# Side-chain replacements in a minibinder against an archaeal universal stress protein

The target is a universal stress protein from Archaea.

Target sequence: MNILVPLLSGKEDNPEFIKAITTNGKKIILLQIVDKEFLTKTSTAMGEVMQNQALLTKVKKSIQAKKKKVEEITEWGTTIKKILSIAILQKVDKVFLVKQDNQFFGDILKAMKKEKIPYEIIEVKDEEKKEKGFNFLNKLNK

Starting binder sequence: NRVFREAEKLIDKNDKKGFVEALLLLTKEARRLELFVAANELKQASRIVKESKNPNLAAVREYASFSVRILKEFIEYEKAENQ

The predicted pose of the binder on its target:
């Protein structure tokens, strides 16, 4: 099965999620989307896009350690539109997502249902909550 | 773009002063591109680095270099969208 993994939640390095995608995926496509609206509206957007790229590297290494094929794609555009277009263009069998409890996540699922793109949602425990966002800039100081 | 060439030269100095100057140049460029929230972030980053007794130079270099890359990519994306 060829699967698409959009890096949306920041938790895609969770071991439970890695197990799910490597158990089901023969080839895994990691998708990072740089969304202009996110850049214009989010106070820590540069740091967060950089953190998301670091996450991509970590997830890629974890997949490679499981001896699965992995590719990475970085795309500029609207998040929902790019997920749909890349899923179709790459002829993926399924999109795997970490569950999120927000309106935007619901909008993504609705769009994939409308376009008949198969997806699976994995719920993971988040044990490193709090101090997201602006914490990256604190790393610039030792 | 001359701003990015200058920012890259300042980053290549690999020192606190160069990084602060690069981040300030990128702040001005982000403002010119009407990315005001990103400009505020870059300016705050420059203040953190400038006021730090022991800045994490490797992390600062990575952030500054990444910011150059993202602003360049934004310009190219905007060009493609306007065609």
């Amino acid at each position: 099965m060829n699967i698409l993994v959009p890096l949306l939640s920041g938790k895609e390095d969770n071991p439970e999620f890695i197990k799910a995608i490597t158990t089901n995926g023969k080839k895994i496509i990691l998708l990072q989307i740089v969304d202009k609206e996110f850049l214009t509206k989010t106070s820590t957007a540069m740091g967060e896009v950089m953190q998301n790229q670091a996450l991509l590297t970590k997830v890629k290494k974890s997949i490679q350690a499981k001896k699965k094929k992995v590719e990475e794609i970085t795309e500029w555009g609207t998040t929902i539109k790019k997920i749909l277009s890349i899923a179709i263009l790459q002829k993926v069998d399924k999109v795997f997502l970490v569950k999120q409890d927000n309106q935007f996540f619901g909008d993504i699922l609705k769009a994939m249902k409308k376009e008949k793109i198969p997806y699976e949602i994995i719920e993971v425990k988040d044990e490193e909550k709090k101090e997201k966002g602006f914490n990256f800039l604190n790393k610039l100081n030792k | 773009n001359r701003v990015f060439r200058e920012a890259e030269k300042l980053i290549d100095k690999n020192d606190k002063k160069g990084f602060v100057e690069a981040l300030l140049l990128l702040t001005k460029e982000a403002r010119r591109l009407e990315l005001f929230v990103a400009a505020n972030e870059l300016k705050q980053a420059s203040r953190i680095v400038k006021e730090s007794k022991n800045p994490n130079l490797a992390a600062v270099r990575e952030y500054a270099s990444f910011s150059v890359r993202i602003l360049k990519e934004f310009i190219e994306y905007e060009k493609a969208e306007n065609q």

All structures and outcomes described here come from computational prediction, and none has been measured in the laboratory.

## 1. L42F and A59K

Predicted affinity following the binder replacements L42F and A59K increases relative to the starting design. In helix 3, Leu42 has no consistent target contact, whereas Phe42 reaches target Met46, as binder Phe66 and Ser67 now also do. In helix 4, Ala59 only grazes the target, while Lys59 lies against target Phe136 and Leu140. Binder Gln44 loses target Leu137. Either larger side chain may help by covering hydrophobic surface. This design becomes the current lead.

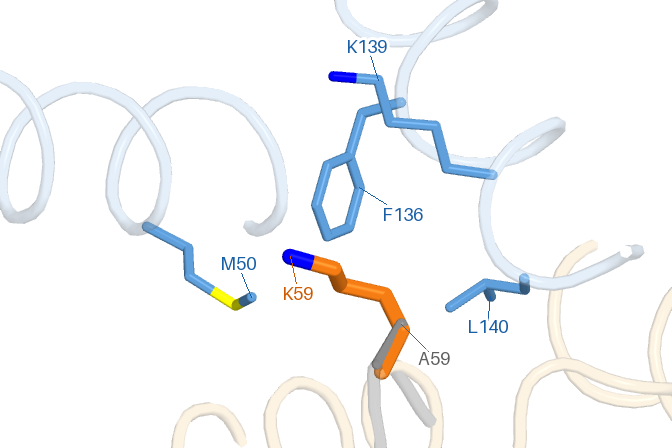
A59K with target Met50, Phe136, Lys139 and Leu140, showing the old side chain in gray, the new one in orange and target residues in blue. Dashes in these pictures mark polar contacts in a single prediction; the description keeps to bonds found in a majority of the models.

## 2. K59A and S67A

With K59A and S67A, modelled binding worsens sharply. Ala59 touches target Lys139 in place of Phe136 and Leu140, and Ala67, also in helix 4, gives up the serine's contact with target Met46. Binder Tyr63 loses target Leu140, although Asn56 gains a hydrogen bond to the target backbone. Thinner coverage of both hydrophobic areas may explain the decline. The current lead is kept.

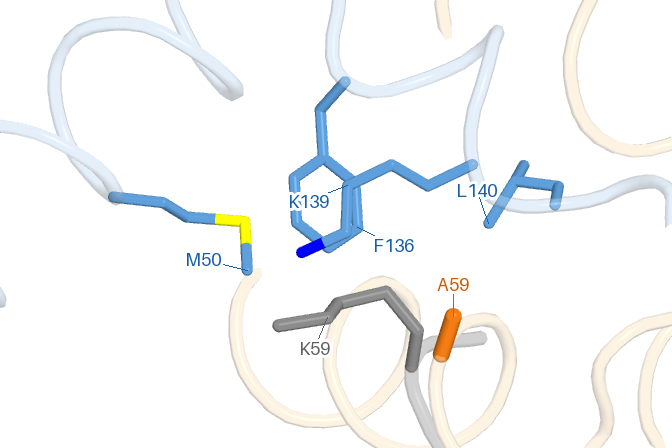
K59A with target Met50, Phe136, Lys139 and Leu140.

## 3. E41L and Q44A

The prediction for E41L with Q44A, both in helix 3, is that binding is far down. The binder can no longer be placed reliably on the target. In the current lead, Glu41 hydrogen-bonds to the backbone of target Ala45, Met46 and Gly47, whereas Gln44 is peripheral. Leucine's side chain cannot accept hydrogen bonds, making E41L the likelier cause. Neither replacement is retained.

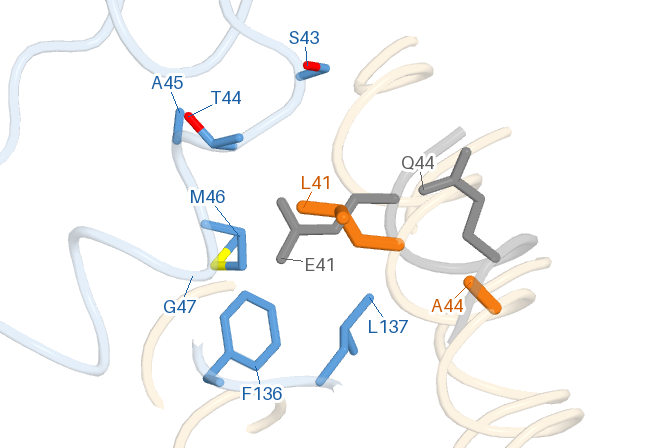
E41L and Q44A with target Ser43 through Gly47, Phe136 and Leu137.

## 4. S52H and S67F

S52H and S67F make predicted binding much weaker, and the modelled complex is too uncertain to interpret. In the current lead, the binder's loop residue Ser52 hydrogen-bonds to target Asn141, and Ser67 sits against target Met46. A bulky ring could disrupt the hydrogen bond at the first site or crowd the methionine at the second. Both serines stay.

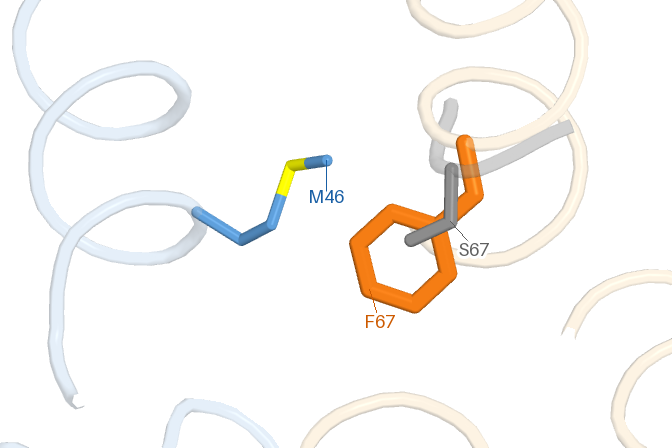
S67F with target Met46.

## 5. A38G and N56Q

For the variant with A38G and N56Q, binding is predicted to deteriorate greatly. No dependable arrangement of the chains emerges. Binder Ala38 only brushes target Leu39, while the loop residue Asn56 contacts target Leu140 and Lys142 and shares a backbone hydrogen bond with Leu140. Glycine may destabilize helix 3, or the longer glutamine may unsettle the loop. The current lead stands.

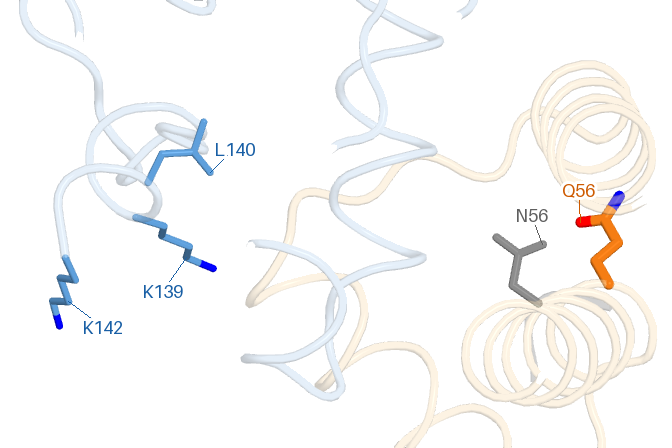
N56Q with target Lys139, Leu140 and Lys142.

## 6. N54D and R69K

Computed affinity following N54D and R69K increases over the current lead. In the binder loop, Asp54 keeps the asparagine's backbone hydrogen bond with target Lys142 and also rests against that residue. In helix 4, Arg69 is marginally in touch with target Gln53, and Lys69 has no lasting contact. A negative charge could suit the target lysine, but no salt bridge appears and the replacements are not separated. Both are carried forward.

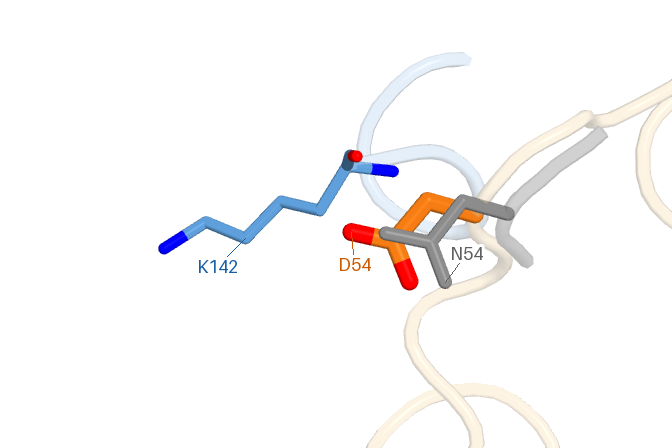
N54D with target Lys142.

## 7. F19H and A38V

With F19H and A38V, modelled binding improves. Binder position 19, in helix 2, is off the interface with either side chain. Val38 establishes a contact with target Leu39 that alanine does not sustain, while binder Lys59 slips away from target Leu140. The added hydrophobic contact is a plausible explanation, although an indirect effect of His19 remains possible. This design becomes the current lead.

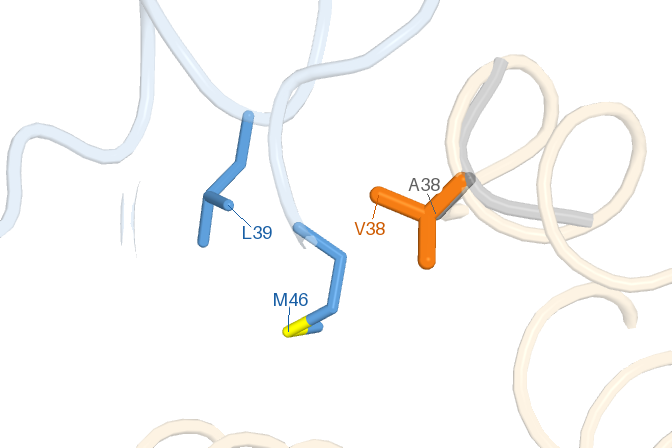
A38V with target Leu39 and Met46.

## 8. F66L and F74I

The prediction for F66L with F74I, both in helix 4, is that binding is steeply down. Leu66 keeps target Val49, Met50 and Gln53 but loses Met46, as does binder Ser67. Ile74 keeps target Trp76 and exchanges Lys36 for Leu39. Despite a few new contacts elsewhere, the smaller aliphatic side chains seem to fill these sites less well than flat aromatic rings. Both phenylalanines are kept.

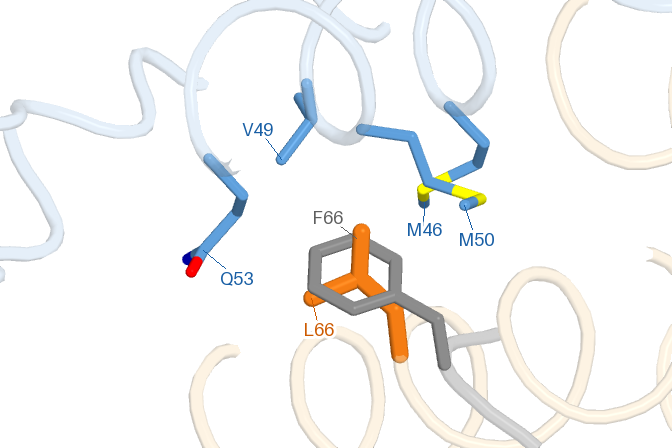
F66L with target Met46, Val49, Met50 and Gln53.

## 9. E41Q and E73D

E41Q and E73D make predicted binding far weaker. Gln41 touches only target Ser43, losing all of the glutamate's backbone hydrogen bonds. In helix 4, the shorter Asp73 still touches target Trp76 but no longer hydrogen-bonds to it. Glu41 meets the start of a target helix, where exposed backbone NH groups favor a negative charge. The failure of both glutamine and leucine suggests that its carboxylate matters, although neither is tested alone. The current lead is unchanged.

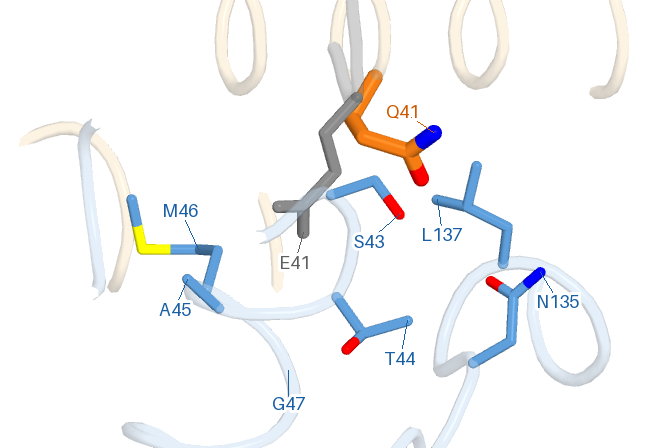
E41Q with target Ser43 through Gly47, Asn135 and Leu137.

## 10. V37G and I70M

For the variant with V37G and I70M, binding is expected to persist essentially unchanged. In helix 3, Val37 contacts target Thr40, Thr42 and Ser43. Gly37 instead forms backbone hydrogen bonds with target Leu39 and Thr40, and binder Val38 adds another with Leu39. In helix 4, Met70 preserves the isoleucine's contacts with target Met46 and Trp76 and adds Val34. These gains may offset the lost valine side chain. Neither replacement is adopted.

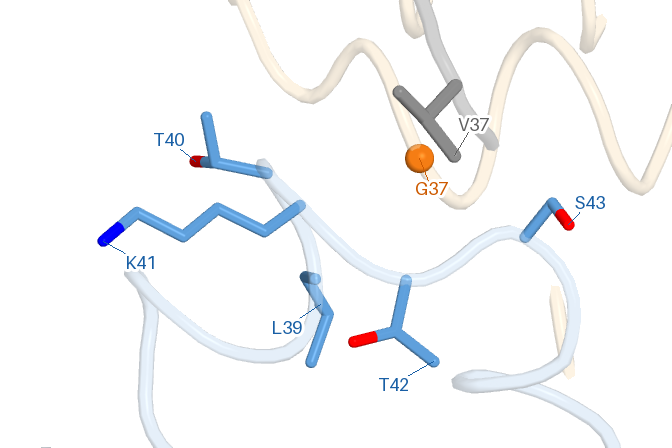
V37G with target Leu39, Thr40, Lys41, Thr42 and Ser43.

## 11. I48H and F74V

Predicted affinity following I48H and F74V decreases greatly. In helix 3, His48 keeps the isoleucine's contact with target Leu137 and adds hydrogen bonds to the Leu137 backbone and to Asn141. However, Val74 loses target Lys36, and binder Glu41 and Tyr63 lose target Leu137 and Leu140, respectively. The new hydrogen bonds apparently do not compensate for poorer nonpolar contact. The current lead is kept.

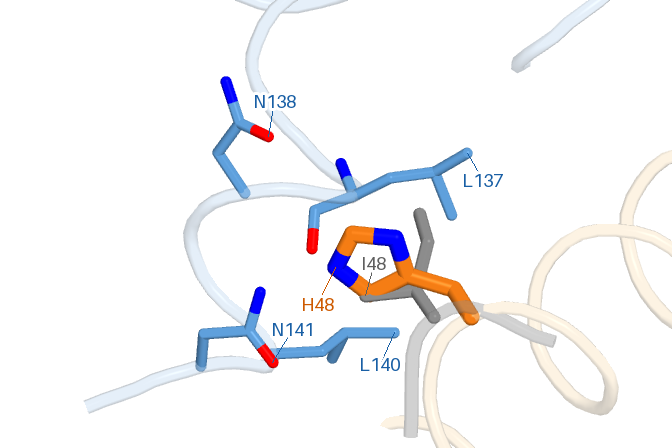
I48H with target Leu137, Asn138, Leu140 and Asn141.

## 12. V49E and F66M

With V49E and F66M, modelled binding worsens severely, leaving the binder's placement uncertain. Binder Val49, in helix 3, lies at the fringe of target Leu140, where a charge could be unwelcome. Methionine at binder position 66 removes the ring that spans target Met46, Val49, Met50 and Gln53. Either change could be responsible, and neither is retained.

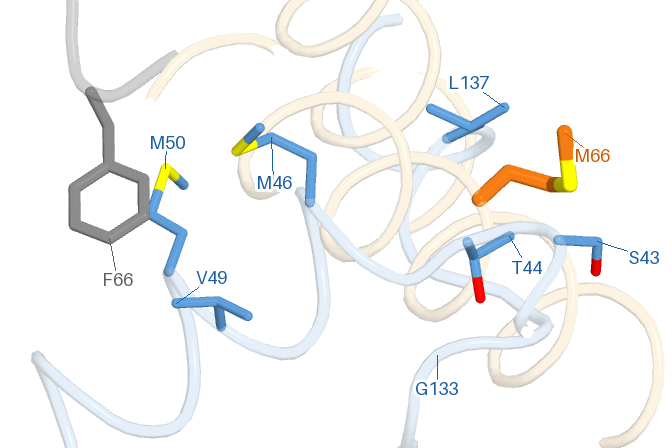
F66M, laid onto the earlier design's pose, with target residues including Met46, Val49 and Met50.

## 13. F66W and I70F

The prediction for F66W with I70F is that binding is sharply down. Trp66 keeps target Met50 and Gln53 but loses Met46 and Val49, while Phe70 adds Val49 to the isoleucine's contacts. In helix 3, binder Val37 loses target Thr42 and Ser43, and Val38 loses Leu39. Two enlarged side chains a helical turn apart may crowd each other and shift the binder. The current lead stands.

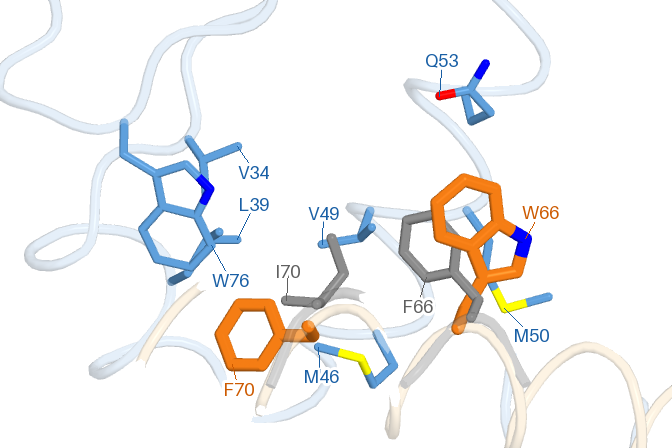
F66W and I70F with target Val34, Leu39, Met46, Val49, Met50, Gln53 and Trp76.

## 14. P55Y and S67W

P55Y and S67W make predicted binding much weaker. The binder's loop position 55 only skims the target's C-terminus with either residue. Trp67 extends beyond target Met46 to Val49 and Met50, but binder Glu41 loses target Thr44 and its hydrogen bonds to Ala45 and Met46. The large ring may gain its contacts by displacing this polar anchor. Both replacements are discarded.

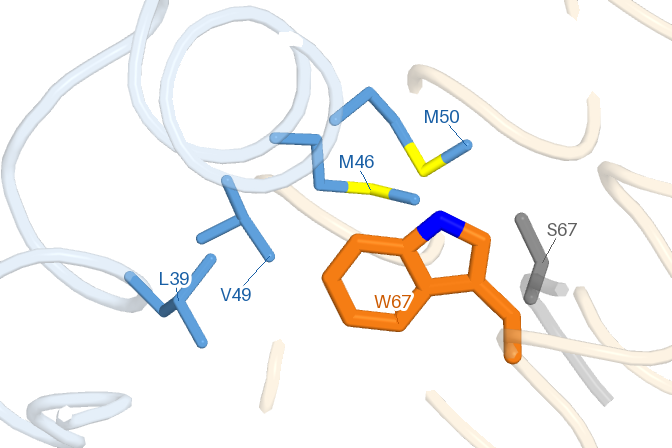
S67W with target Leu39, Met46, Val49 and Met50.

## 15. D54N and E62D

For the variant with D54N and E62D, binding is expected to remain about the same. Asn54 keeps the backbone hydrogen bond with target Lys142 but loses the additional contact. In helix 4, Asp62 scarcely reaches target Met50, which Glu62 lies against. Binder Ser52 gains contact with target Asn141, and Lys59 with Leu140. The charge at position 54 thus seems dispensable here, which cautions against crediting it for the improvement in design 6. The current lead is unchanged.

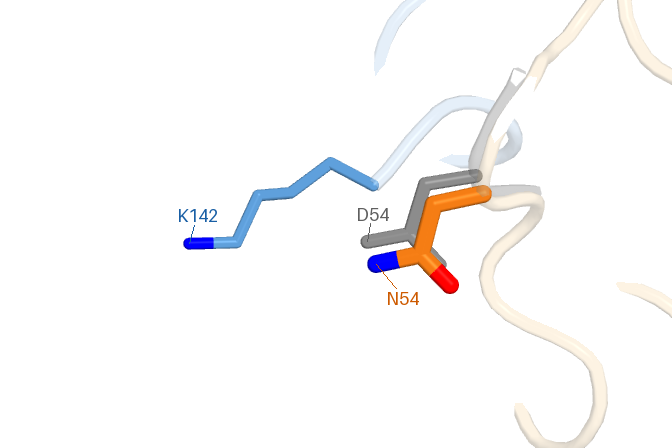
D54N with target Lys142.

## 16. K59D and I70W

Computed affinity following K59D and I70W decreases greatly. Binder position 59 has only glancing contacts before and after. Trp70 adds target Val34 and Leu39, but binder Val37, Val38 and Phe66 lose target Ser43, Leu39 and Gln53, respectively. Since methionine is tolerated at position 70, the trouble with tryptophan and phenylalanine may be rigid bulk, although Asp59 could also contribute. Neither replacement is adopted.

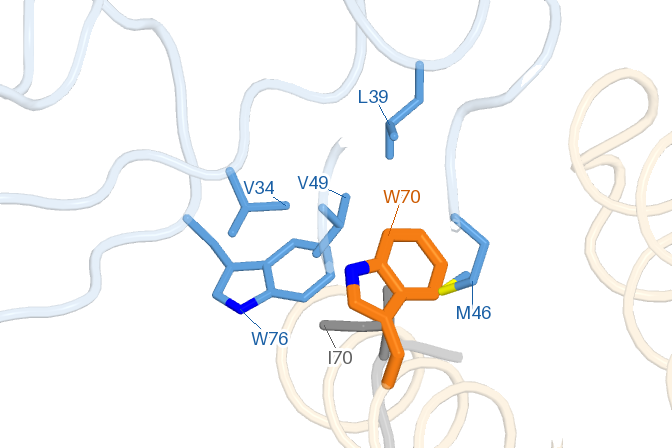
I70W with target Val34, Leu39, Met46, Val49 and Trp76.

## 17. F74L and Y77R

With F74L and Y77R, both in helix 4, modelled binding worsens sharply. Both new side chains still touch target Trp76, but Leu74 loses Lys36, as isoleucine and valine do there. At the far end of the interface, binder Ser52 and Asp54 lose their hydrogen bonds to target Asn141 and Lys142. Removing two aromatic rings may loosen the whole arrangement, although local contacts do not explain these distant losses. The current lead is kept.

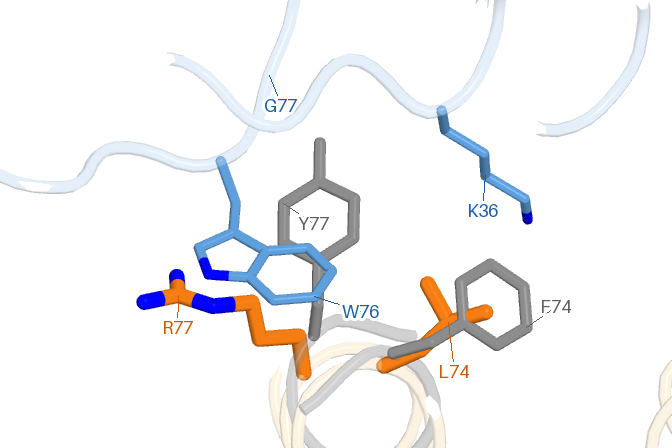
F74L and Y77R with target Lys36, Trp76 and Gly77.

## Final design and target preferences

The best overall is design 7, which carries F19H, A38V, L42F, N54D, A59K and R69K. Its interface is modelled with confidence, and it is predicted to bind far better than the starting design.

Final binder sequence: NRVFREAEKLIDKNDKKGHVEALLLLTKEARRLELFVVANEFKQASRIVKESKDPNLAKVREYASFSVKILKEFIEYEKAENQ

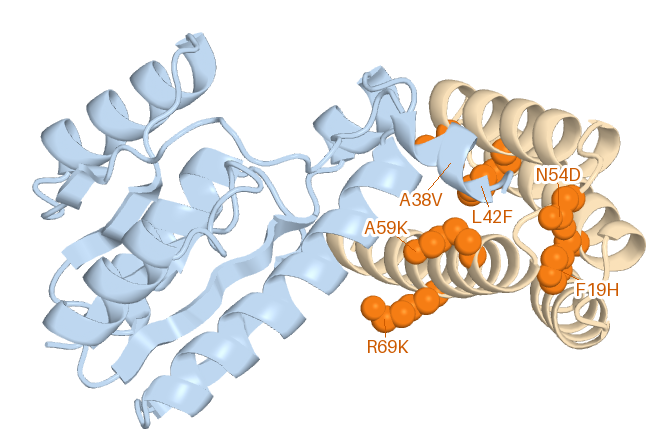
The whole final complex, with the target in pale blue, the binder in pale orange and side chains that differ from the start as orange spheres.

Because every replacement is made in a pair, preferences at single positions are inferences. The predictions favor a close-fitting, largely hydrophobic surround for target Met46, formed by binder Phe42, Tyr63, Phe66 and isoleucine or methionine at 70, with a small serine at 67. Binder Val38 covers target Leu39, while Ile48, Val60 and Tyr63 cover target Leu137 and Leu140. Around target Trp76 and Lys36, the favored binder residues are aromatic Phe74 and Tyr77, with Glu73 hydrogen-bonding to the tryptophan and Glu78 forming a salt bridge with the lysine.

The predictions also favor binder Glu41 against the backbone of target Ala45 through Gly47, and the short polar loop residues Ser52, Asp54 or Asn54, and Asn56 along the target's C-terminus. Binder positions 37 and 62 appear more forgiving. The changes to avoid, according to the models, are removing the carboxylate at 41, replacing phenylalanine at 66 or 74, and placing large rings at 67 or 70, where added contacts tend to cost established ones.